The starting design is a 74-residue helical minibinder directed at BetI, an HTH-type transcriptional regulator from Pseudomonadota. As modelled, it has no well-defined position on the target.

Target sequence: MTSKANTPRPPKQPDQVKKRLFRSATTLLSTGQPVSIGAIAGAAGVSKGAVQHHFGTKEQLLAALFDLYMDEFNEALALEDTSAPPALRYARMSLNATSYEDTEGWRAMVVATVIDRGLAARWSERAESERALDQPPAANALLVRLAADGLWLSDLLSTYKVDKKQREELDVLMQGLLRNP

Starting binder sequence: SATAEALRLAQFTLQQSERAMEKAREALKEKGISGSDRQFLKAVYAHNKRHARMLEDIIDELREELEEEEEEEE

All structures and changes in binding described here are computational predictions, and none has been checked by measurement. Each mutant is built on, and compared with, the best design so far, called the reference. Mutations always refer to binder residues.

For the mutant A2R/R19D, predicted affinity goes up. The binder now takes a defined position, with both new residues of helix 1 touching the target. R2 lies against target R179 and hydrogen-bonds to the backbone of R179 and N180, while D19 rests on target Y160. Either mutation could help settle the helix, and both are carried forward.

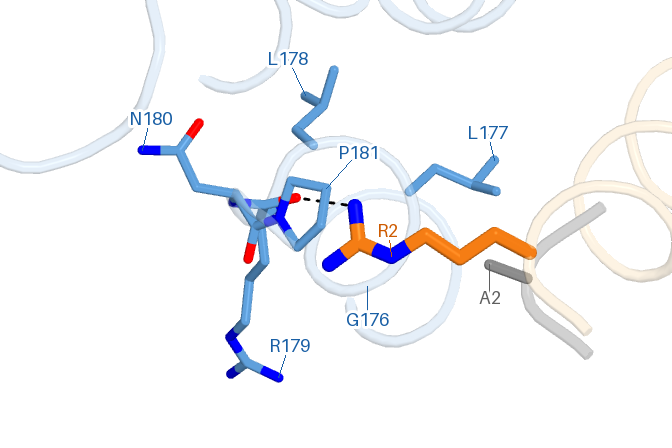
A2R beside target R179 and N180, with the old side chain in gray, the new one in orange and target residues in blue. Only one of the repeated predictions is pictured each time, with dashes for its possible hydrogen bonds; the text follows the consensus of the predictions, so the two can differ.

Taken as a pair, R8A/Q16V appears neutral for predicted binding. Binder R8 only grazes target L173, and A8 makes no lasting contact, so there is probably little to lose. V16 meets target Y160 as the glutamine does, and binder M54 gains contact with target L142 without evident benefit. The reference is unchanged.

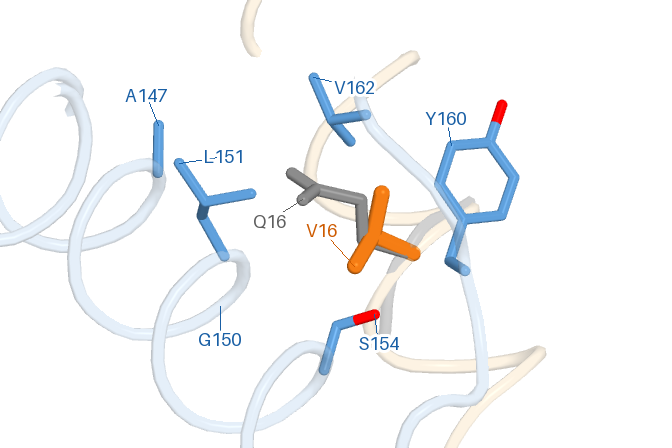
Q16V among target L151, S154 and Y160.

Were the binder to take on R2N/H51F/L55Y, the expected result would be a large loss of binding. In the reference, R2 bonds to the target backbone, while on helix 2, H51 contacts target L146 and D149, and L55 brushes target L143 and L146. The mutant cannot be placed reliably. Shorter reach at position 2 or bulkier rings near L146 could be responsible, and the mutations are dropped.

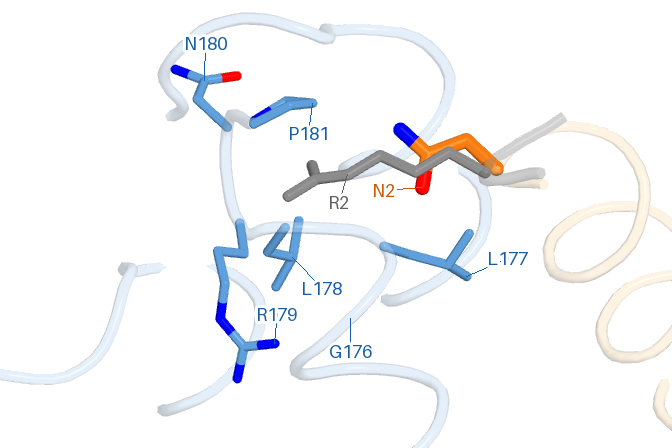
R2N near target R179 and N180.

Relative to the reference, computed affinity decreases following E5F/A43V/H47T. Beforehand, binder E5 lies on target L173, A43 sits against target V110 and V114, and H47 hydrogen-bonds to target T113. Afterwards, no dependable arrangement emerges. A branched side chain may crowd the two valines, and threonine may be too short to reach T113, but the effects cannot be separated. None of these mutations is kept.

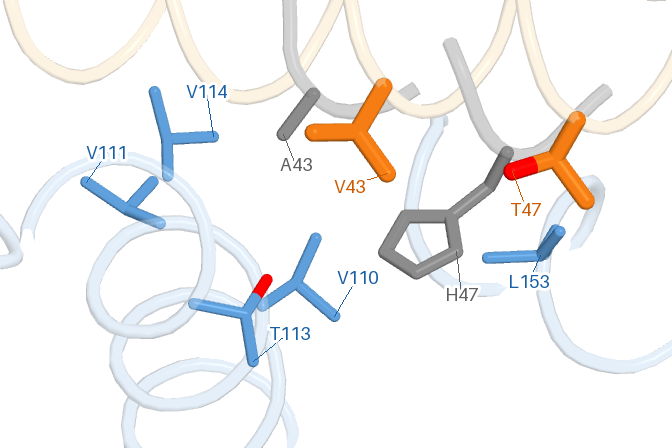
A43V and H47T facing target V110, T113 and V114.

In the A6R/D19E/F40L mutant, the modelled interaction with the target is weakened. The reference has A6 lightly touching target N140, L143 and L177, D19 on target Y160, and F40 against target R107, V110, V111, L156 and L157. The mutant loses its defined placement, perhaps because leucine covers less of that patch or because arginine fits poorly near the target's leucines. The reference stands.

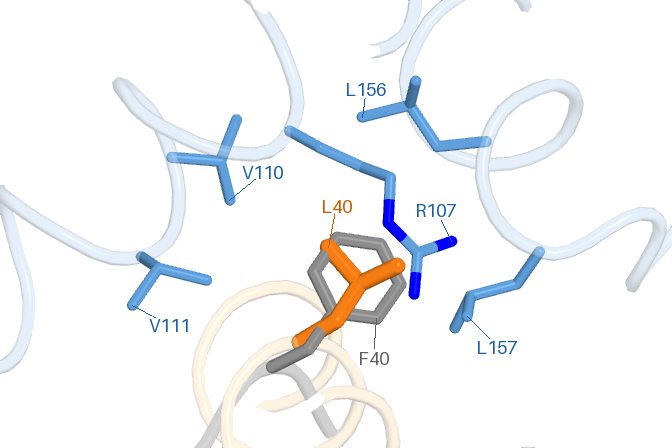
F40L among target R107, V110, V111, L156 and L157.

The R2Q/T13S/F40Y mutant is predicted to leave the binder better able to bind the target. Q2 hydrogen-bonds to the target backbone at G176 instead of R179 and N180, and S13 keeps the contact with target A147. Y40 stays against target R107 and V111 and adds a hydrogen bond to the backbone of L156, presumably through its hydroxyl. Binder H47 and H51 also gain bonds to the backbone of target V110 and L146, respectively. The added bonds may explain the gain, although no single mutation can be credited. This mutant becomes the reference.

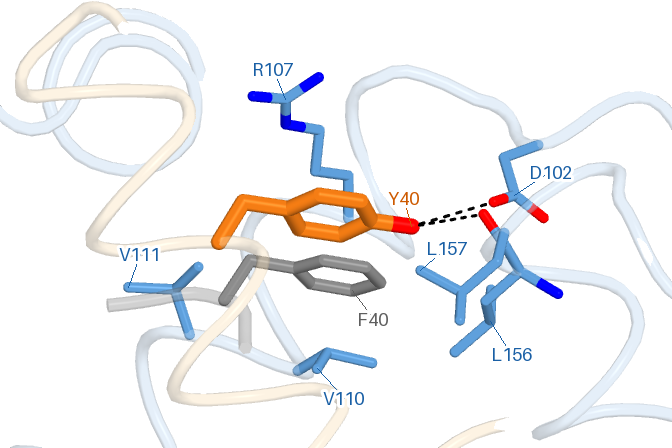
F40Y with target R107, V111 and L156.

For E5K/A43W, predicted affinity drops sharply. In the reference, E5 touches target L173, and A43 nestles against target V110, V111 and V114. The mutant has no settled binding mode and is discarded. An indole probably cannot fit where a methyl group sits, though the charge reversal at position 5 may contribute.

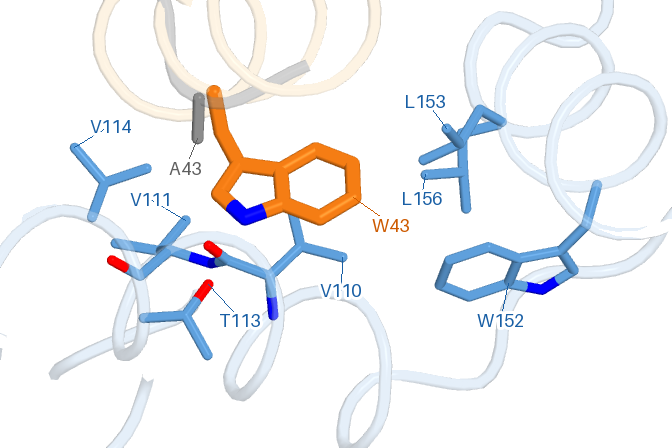
A43W overlaid on the reference pose, with target V110, V111 and V114.

Taken on its own, H51L appears to favor binding strongly in the predictions. The histidine hydrogen-bonds to the backbone of target L146 and G150 and contacts L146, D149, G150 and L153, whereas leucine touches only L146. The contacts alone therefore do not explain the gain. One possibility is that burying the polar ring costs more than its hydrogen bonds repay, while leucine sheds water easily. H51L is carried forward.

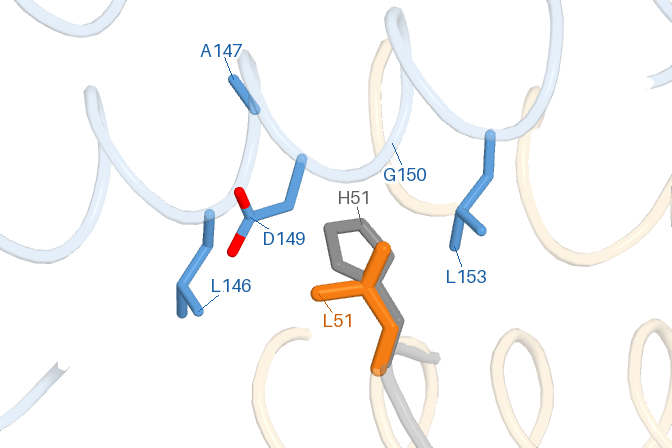
H51L beside target L146, D149, G150 and L153.

Were the binder to take on L51F, a large loss of binding would be expected. The side chain trades its contact with target L146 for D149 and G150. Because both residues are hydrophobic, shape seems to matter here, and the rigid ring may be unable to sit against L146 as leucine does. L51 is retained.

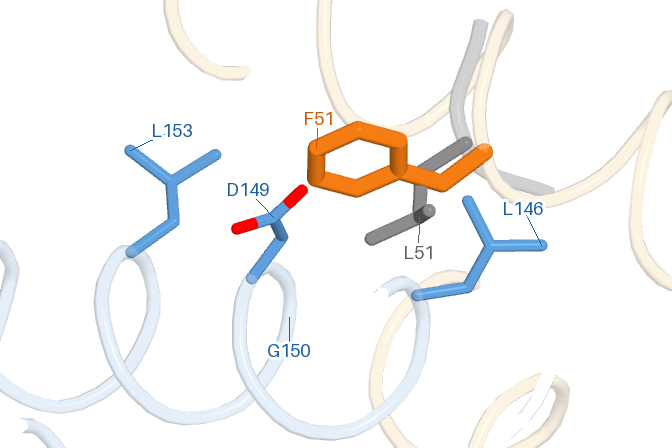
L51F next to target L146, D149 and G150.

Following R8K/A20S/S36A, computed affinity increases over that of the reference. K8 gives up a marginal contact with target L173. S20 skims target S154 and L157 as well as T159, which alanine already brushes, and A36 rests on target T31 as serine does. Elsewhere, binder Q16 gains a hydrogen bond to the backbone of target L151. These modest shifts point to no single cause, and all three mutations enter the reference.

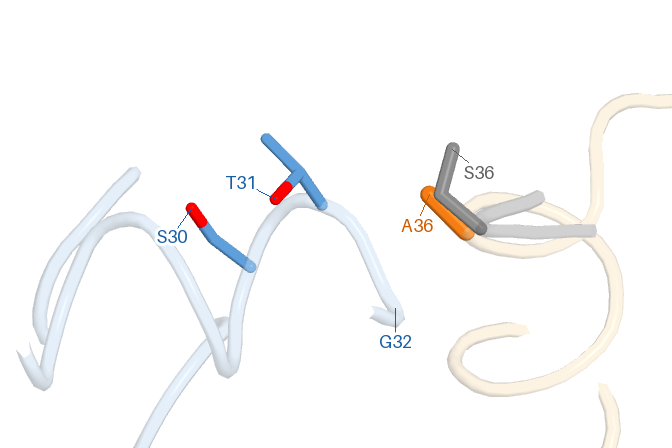
S36A near target S30, T31 and G32.

In the Q39A/L51R mutant, the predicted interaction is weakened. Shortening binder Q39 leaves only a glancing contact with target V111. R51 keeps the contacts that leucine now makes with target L146 and D149 and bonds to the L146 backbone, but shows no salt bridge to D149. Binder Y40 gains contact with target L157, while H47 loses target L153. Lost packing or a partly buried charge may outweigh the new bond, and neither mutation is kept.

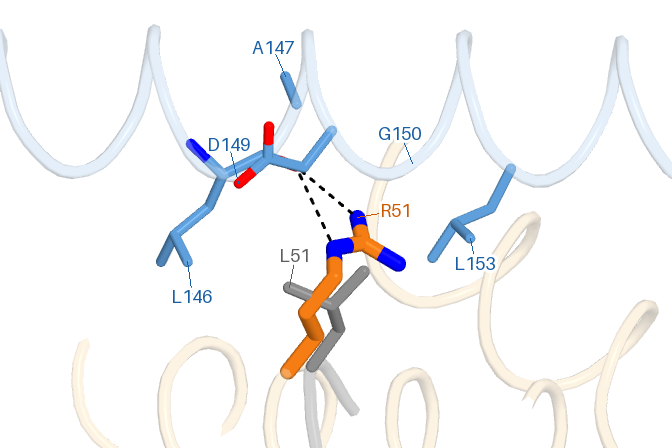
L51R alongside target L146, D149 and L153.

The A36T/A43L/H47N mutant is expected to leave the binder far less able to bind. In the reference, A36 touches target T31 and A43 meets the target's valine cluster. Binder H47 bonds to target T113 and the V110 backbone while lying against V114 and L153. The mutant finds no reliable position and is set aside. Leucine may overfill the space at position 43, and asparagine may not reproduce the histidine's combination of bonding and packing.

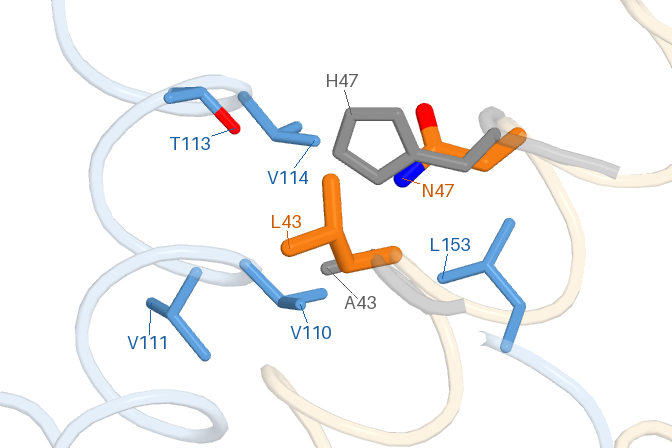
H47N and A43L overlaid on the reference pose, with target V110, T113, V114 and L153.

For Y40D/A43F, predicted affinity falls steeply. Both original residues lie against target V110 and V111, and Y40 also bonds to the target backbone at L156. The mutant's placement is uncertain. Aspartate would put a charge on a largely nonpolar patch, despite nearby target R107, and phenylalanine would probably crowd the valines. The reference is retained.

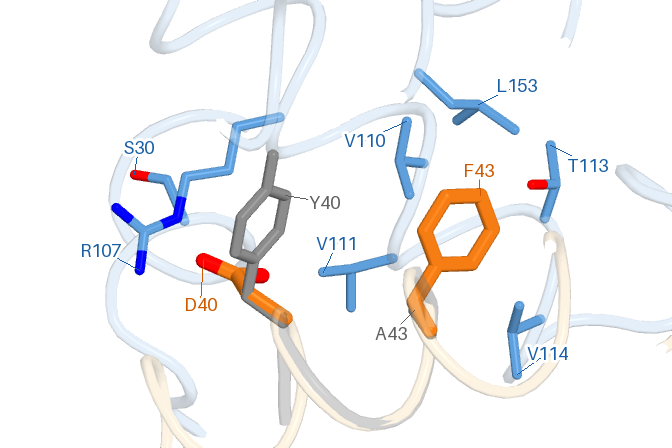
Y40D and A43F superimposed on the reference pose, with target R107, V110, V111 and V114.

Taken together, A6I/A43F/A46W appears to disfavor predicted binding strongly. Binder A6 only grazes target N140, L143 and L177, and A46 likewise target V114, whereas A43 sits directly on the valines. With all three enlarged, no clear binding mode remains, which suggests that the extra bulk holds the helices off the target. These mutations are not kept.

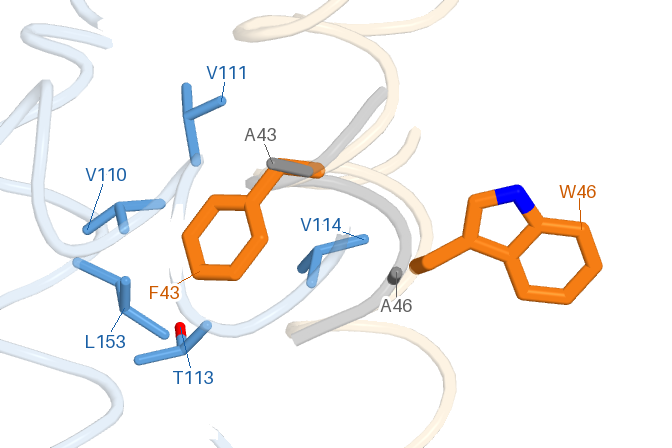
A43F and A46W placed on the reference pose, with target V110, V111 and V114.

Were the binder to take on A36T/A43S/L55V, the predicted result would be a loss of binding. Each new residue keeps its target partners: T31 for T36, the valines for S43 and L146 for V55. On helix 1, A6 and F12 gain contacts with target L177 and V162, respectively. However, binder Q2 loses its packing and backbone bond with L177, and Q16 its bond to target L151. A hydroxyl among valines or a small shift of the binder could be the cause. The reference is unchanged.

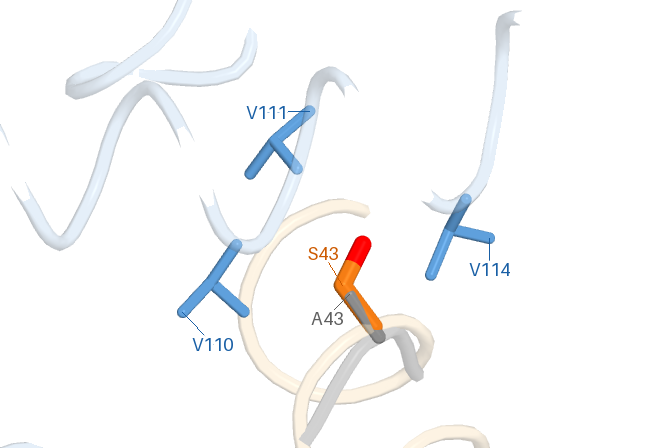
A43S against target V110, V111 and V114.

The best design overall carries A2Q/R8K/T13S/R19D/A20S/S36A/F40Y/H51L. It has a confidently modelled interface and is predicted to bind far better than the starting design.

Final binder sequence: SQTAEALKLAQFSLQQSEDSMEKAREALKEKGISGADRQYLKAVYAHNKRLARMLEDIIDELREELEEEEEEEE

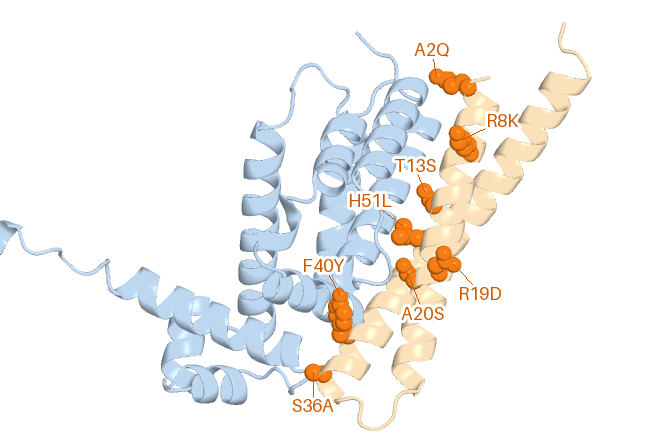
The final complex, with the target in pale blue, the binder in pale orange and side chains that differ from the start as orange spheres.

The predictions favor a binder that lays two helices on largely nonpolar target surfaces and adds hydrogen bonds to the target backbone. On helix 1, hydrophobic L9 contacts target L143, V144, A147, L173, M174 and L177, flanked by A10 and F12, although these three binder positions are untested. Binder Q2 and Q16 supply backbone bonds, and S13 and D19 rest on target A147 and Y160. Position 8 appears tolerant.

On helix 2, the clearest preference is for leucine at position 51, which joins M54 and L55 against target L146. Histidine and phenylalanine fare much worse there, and arginine also loses ground in a double mutant. The predictions further favor tyrosine at 40 for packing and its bond to target L156, alanine at 43 against target V110, V111 and V114, and histidine at 47 for its bond to target T113. Nearby, binder D37 forms a salt bridge with target R107. The changes to avoid are larger or polar side chains at 43 and loss of the rings at 40 and 47, although this evidence comes only from combined mutations.